Engineer: The target is NAD(P)H dehydrogenase (quinone) from Sphingobacteriaceae.

Target sequence: MEKKNILVINGHPDKESFNQLIADRYIDTAVSFGANVRSLMLGELDFDPNLKYGYRKRMELEPDLLMALDNILWSDHLVWVHPLWWWSYPAVMKGFIDRLFLPTIAFESREDGSYNKLFSGRTARIICTADTSEEDYIEQYKGSAFLQLKEGTLEFCGITPVYTTYLSPIYQVGKERLDHYLEIVSKTAEEDIHRLNMSK

Starting nanobody, numbered sequentially along the chain: EVQLVESGGGLVQPGRSLTLSCAASGFTFTGSVMGWYRQAPGKQRELVAAIVGDLIYLIDSVRGRFTISRDNAKNSIYLQMNSLRPEDTALYYCARFESISNKSPGKIYWGQGTQVTVSS

Analyst: Every structure and every effect on binding here comes from a computer prediction, not from a measurement.

Engineer: What does I108E do in the binder's CDR3?

Analyst: Ile108 rests against the target's Pro63. With glutamate there, computed binding goes down sharply. The mutant has no reliable placement on the target, plausibly because a charged group is costly to bury against a nonpolar proline ring.

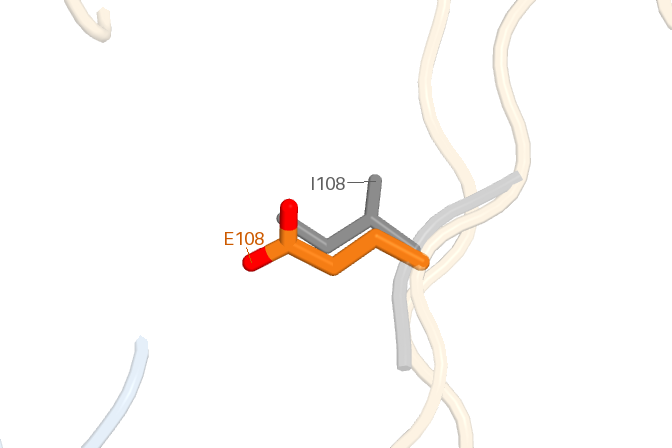
The I108E site, with the old binder overlaid on the new pose, the old side chain gray and the new one orange; target residues, blue in close-ups, are too distant to appear here. Throughout, dashed lines are the polar contacts of just the one model drawn; some don't hold up in repeat predictions, and the text doesn't count them.

Engineer: How about V52R together with I100M?

Analyst: Val52 in CDR2 touches the target's Leu69 and Asp70, while Ile100 in CDR3 touches its Leu40, Asp64 and Met67. This mutant comes out far behind in the prediction, without a dependable binding pose. Arginine may be too long and polar for the valine's place against the helix, but the two mutations cannot be judged separately.

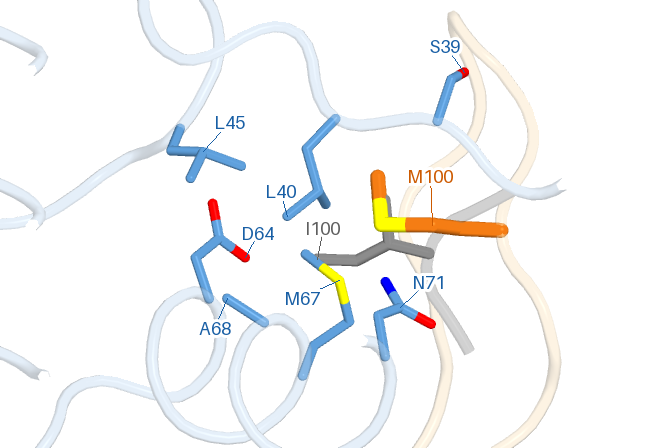
I100M among target residues including Leu40, Asp64, Met67 and Asn71.

Engineer: And F97M?

Analyst: Phe97 in CDR3 lies across Pro63, Leu66 and Met67 of the target helix. Predicted affinity is about the same, so the parent sequence stays. Methionine keeps only the Met67 contact, which suggests that the aromatic ring is dispensable.

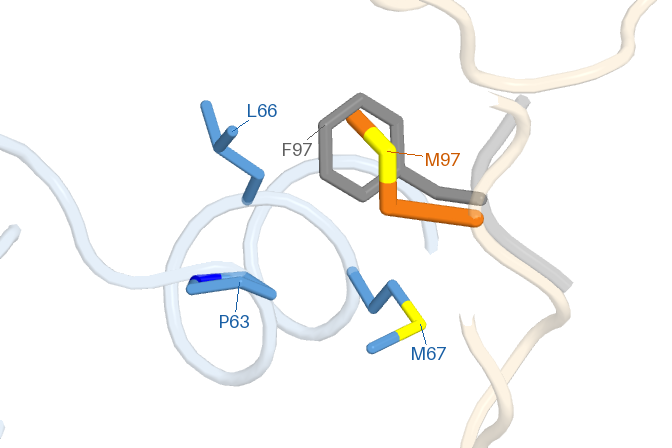
F97M beside the target's Pro63, Leu66 and Met67.

Engineer: What happens with V52Y and Y57M, both in CDR2?

Analyst: Val52 sits on the target's Leu69 and Asp70. Tyr57 leans on Arg58 and Leu61 in a target loop and hydrogen-bonds to the backbone of its Met59. The pair is predicted to weaken binding greatly, and no trustworthy pose emerges. Crowding at binder position 52 could explain both this and the V52R mutant, though neither isolates that position.

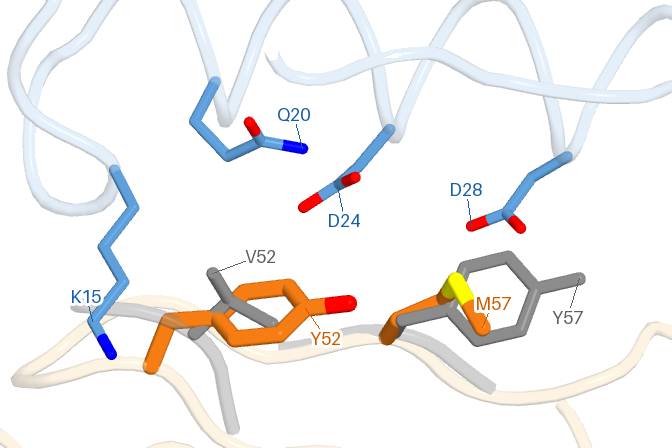
V52Y and Y57M, with the old binder overlaid on the new pose, near the target's Lys15, Gln20, Asp24 and Asp28.

Engineer: What about F97L?

Analyst: This again replaces the ring lying on the target's Pro63, Leu66 and Met67. The mutant outperforms in silico and becomes the parent sequence. Leucine keeps all three contacts, and the binder's Leu58 gains a backbone hydrogen bond to the target's Arg58. A compact, branched side chain may fit this helix face better than either a broad ring or a flexible methionine.

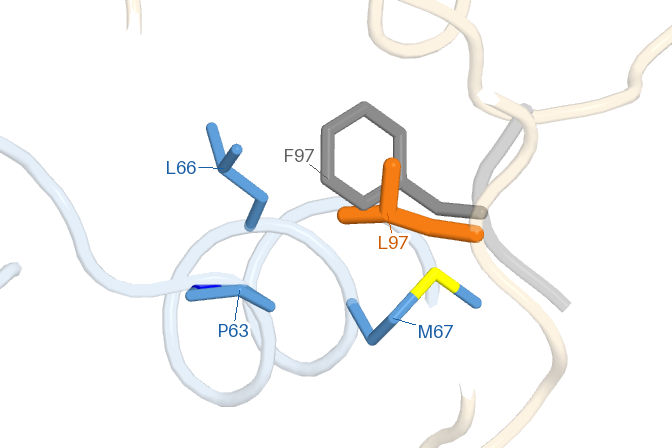
F97L with the target's Pro63, Leu66 and Met67.

Engineer: What does G53N do?

Analyst: Gly53 in CDR2 only grazes the target's Asp70. Computed binding is essentially unchanged, and the mutation is not kept. Asn53 reaches the target's Leu73, while the binder's Ser99 and the backbone of its Ile100 hydrogen-bond to the target's Asp70 and Asn71, respectively. Losses may offset this: binder Val33 leaves target Met67, and binder Asn102 loses its hydrogen bond to target Ser39.

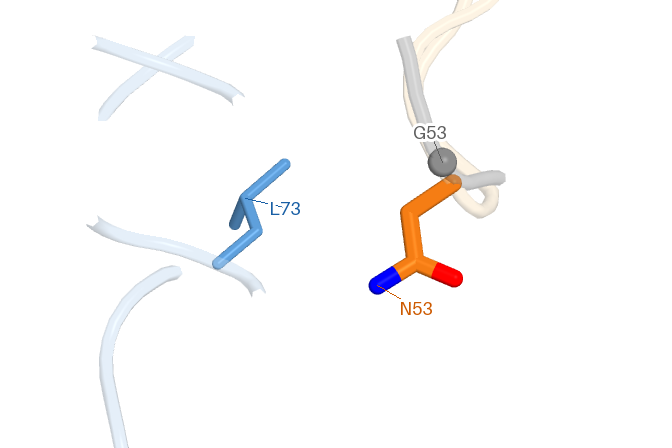
G53N next to the target's Leu73.

Engineer: How does I108F fare?

Analyst: Ile108 is in contact with the target's Pro63, and predicted affinity is lower with phenylalanine. The ring still meets Pro63, and the binder's Asn102 picks up the target's Val37 and Arg38. However, binder Leu47 loses target Leu66, and binder Ile100 loses target Asp64. The extra bulk may shift how the nanobody sits.

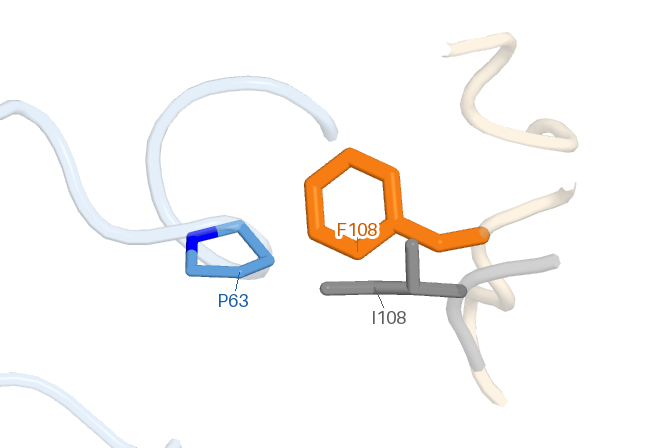
I108F against the target's Pro63.

Engineer: And P105K in CDR3?

Analyst: The binder's Pro105 has no consistent contact with the target. The mutant comes out ahead in the prediction and is carried forward. Lys105 has no consistent contact either. Elsewhere, binder Ser99 and Ile100 gain hydrogen bonds to target Asp70 and Asn71, and binder Val33 leaves target Met67. Those same shifts accompany G53N without benefit, so the contacts do not explain the gain. Removing proline's backbone restraint may let the loop settle differently.

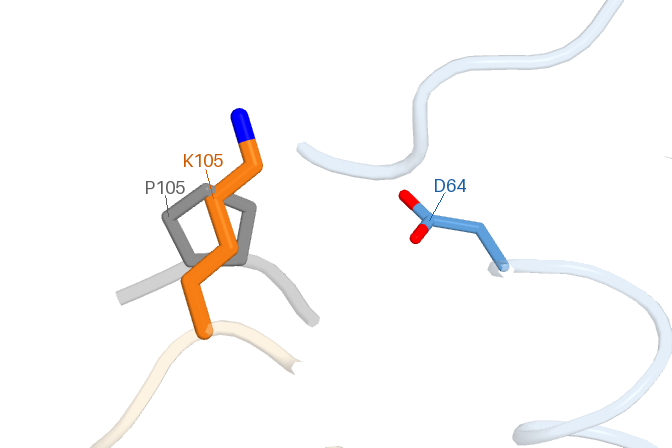
P105K near the target's Asp64.

Engineer: What does Y57N do to that parent sequence?

Analyst: Tyr57 now touches the target's Arg58, Leu61 and Ile105, and still hydrogen-bonds to its Met59 backbone. Computed binding goes down steeply. Asn57 touches only the target's Leu61 and Leu66, and despite new contacts elsewhere, the binder's Asp60 lets go of the target's Arg58. A short, polar amide is probably a poor cover for this hydrophobic patch.

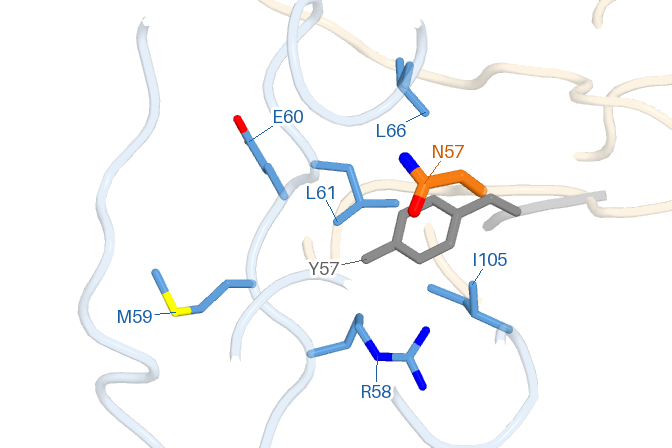
Y57N with target residues including Arg58, Leu61, Leu66 and Ile105.

Engineer: And Y57R?

Analyst: It replaces the same tyrosine, with its contacts to the target's Arg58, Met59, Leu61 and Ile105. The mutant underperforms badly in silico, and its position on the target is uncertain. Arginine would bring a positive charge close to both the target's Arg58 and its nonpolar side chains, which is likely unfavorable.

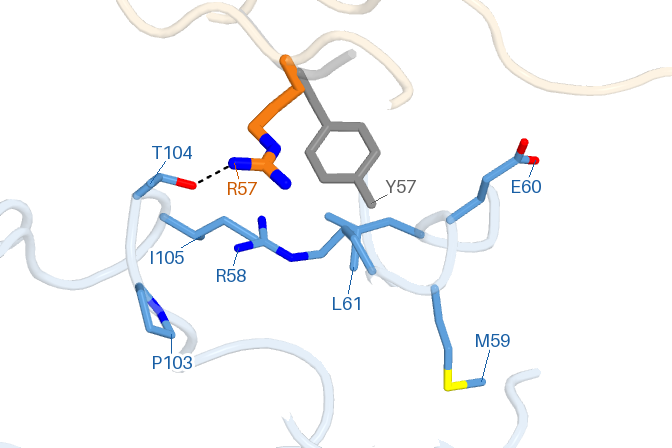
Y57R with target residues including Arg58, Glu60, Leu61 and Ile105.

Engineer: What does I108F do now that the binder has Lys105?

Analyst: Ile108 still rests on the target's Pro63, and the mutation is again predicted to weaken binding. Phe108 keeps that contact, and binder Val33 and Gly106 gain contacts with target Met67 and Asp64. Meanwhile the binder's Leu47, Ser99 and Ile100 lose the target's Leu66, Asp70 and Leu40, respectively. The Leu47 loss appears in both backgrounds, which fits the idea that the ring nudges the binder out of place.

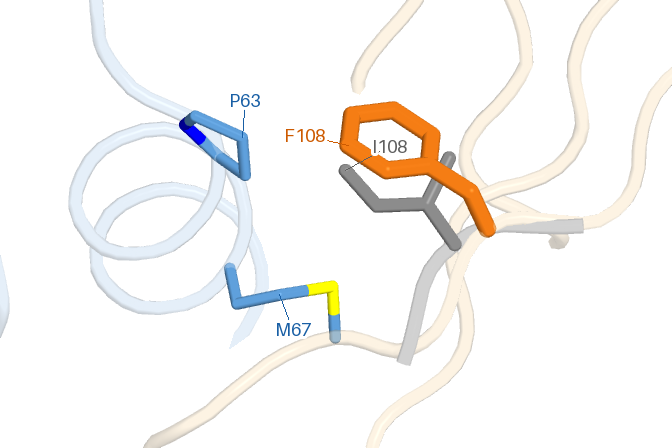
I108F beside the target's Pro63 and Met67.

Engineer: How about G106T?

Analyst: Gly106 in CDR3 just brushes the target's Met67. Computed binding goes up, and Thr106 joins the parent sequence. It nestles against the target's Pro63 and Met67 and hydrogen-bonds to its Asp64 through both backbone and side chain. Threonine seems suited to this mixed surface, offering a methyl group to the nonpolar residues and a hydroxyl to the carboxylate.

Other contacts shift too. The binder's Ser104 and Lys105 hydrogen-bond to the backbones of the target's Met41 and Glu44, and binder Val33 regains target Met67. In exchange, binder Ser99 releases target Asp70, and binder Ile100 leaves target Leu40 and Asp64.

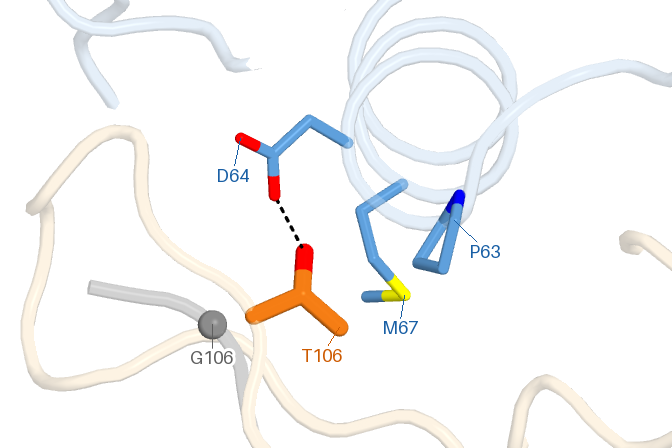
G106T with the target's Pro63, Asp64 and Met67.

Engineer: What about Y57I together with K103R?

Analyst: Tyr57 touches the target's Arg58, Leu61 and Ile105 and bonds to its Met59 backbone, whereas Lys103 in CDR3 has no lasting contact. Predicted affinity is higher, and both mutations are kept. Ile57 retains the target's Leu61 and Ile105, and the binder's Leu55 gains the target's Leu73. Arg103 lies against the target's Arg38, a like-charge pairing that may be tolerated because arginine's flat end groups can stack. Neither mutation can take the credit alone, but the tyrosine's hydrogen bond appears dispensable in this combination.

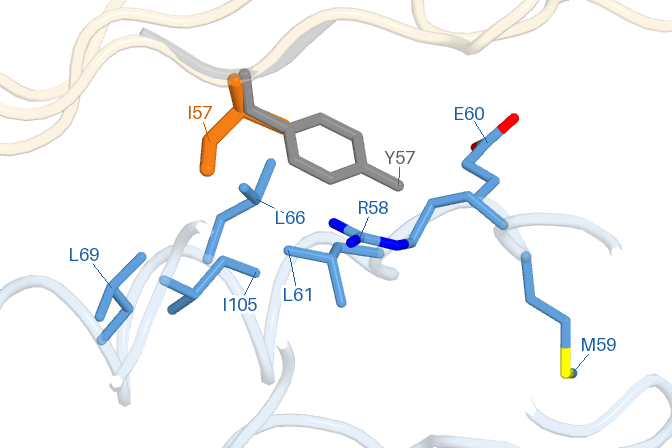
Y57I with target residues including Arg58, Leu61, Leu66 and Ile105.

Engineer: What does I57P do?

Analyst: Ile57 covers the target's Leu61 and Ile105. The proline mutant comes out behind in the prediction. Pro57 touches the target's Leu61 and Leu66 but misses its Ile105, just as asparagine does. Short reach is a likely cause, and proline may also strain the local backbone.

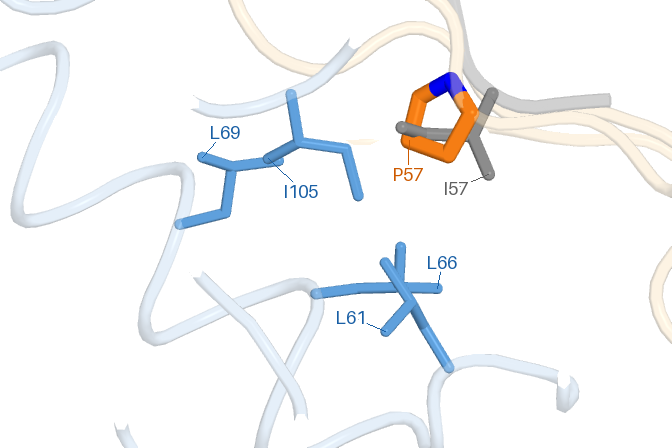
I57P among the target's Leu61, Leu66, Leu69 and Ile105.

Engineer: And E98D?

Analyst: Glu98 in CDR3 makes only glancing contact with the target's Met67. Computed binding holds about level, so the parent sequence stays. Asp98 is just as peripheral, which probably explains why shortening the side chain while keeping its charge matters little.

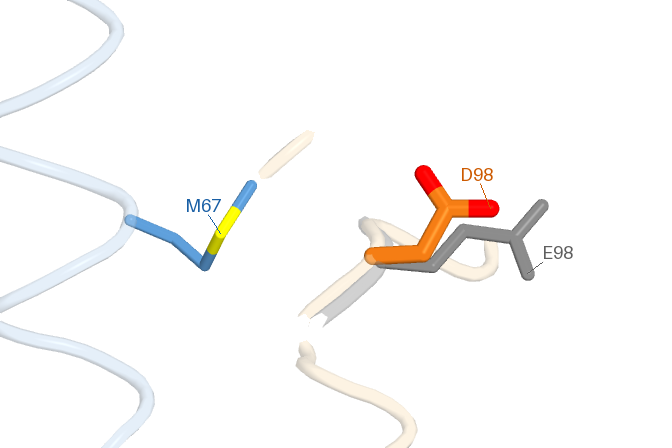
E98D near the target's Met67.

Engineer: Which design is best overall?

Analyst: The one carrying Y57I, F97L, K103R, P105K and G106T. It far outperforms the starting nanobody in silico, and its interface is predicted with confidence.

Its sequence: EVQLVESGGGLVQPGRSLTLSCAASGFTFTGSVMGWYRQAPGKQRELVAAIVGDLIILIDSVRGRFTISRDNAKNSIYLQMNSLRPEDTALYYCARLESISNRSKTKIYWGQGTQVTVSS

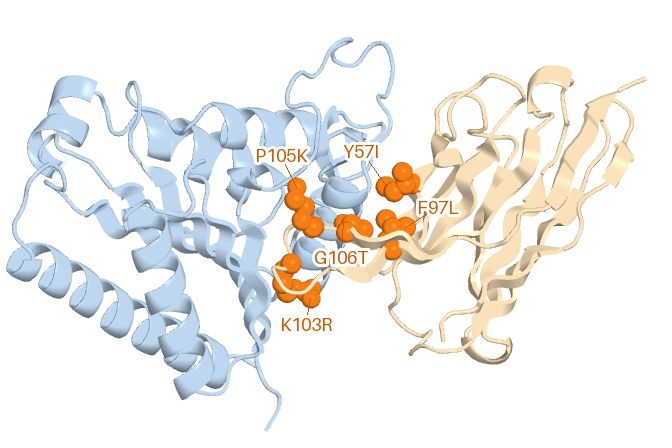
The whole final complex, with the target pale blue, the binder pale orange and the side chains that differ from the start as orange spheres.

Engineer: So what does this target want from a binder?

Analyst: The predictions favor moderately sized nonpolar side chains along the target helix from Pro63 to Leu73. The binder's Val33, Ala50, Val52, Leu55, Leu97 and Ile108 supply them, with leucine preferred over phenylalanine or methionine at 97. Binder position 57 appears to need a hydrophobic side chain that reaches both Leu61 and Ile105 of the target, as isoleucine and tyrosine do. Nearby, the binder's framework residues Leu47 and Asp60 hydrogen-bond to the target loop at Glu60 and Arg58.

In CDR3, the predictions favor threonine at 106, which combines packing with hydrogen bonds to the target's Asp64, and lysine over proline at 105. The binder's Ser104 and Lys105 add hydrogen bonds to the target backbone, while its Arg103 is supported only in combination with Ile57.

On the binder, they argue against glutamate or phenylalanine at 108, and against asparagine, arginine or proline at 57. Large side chains at 52 also look risky, although that evidence comes only from double mutants.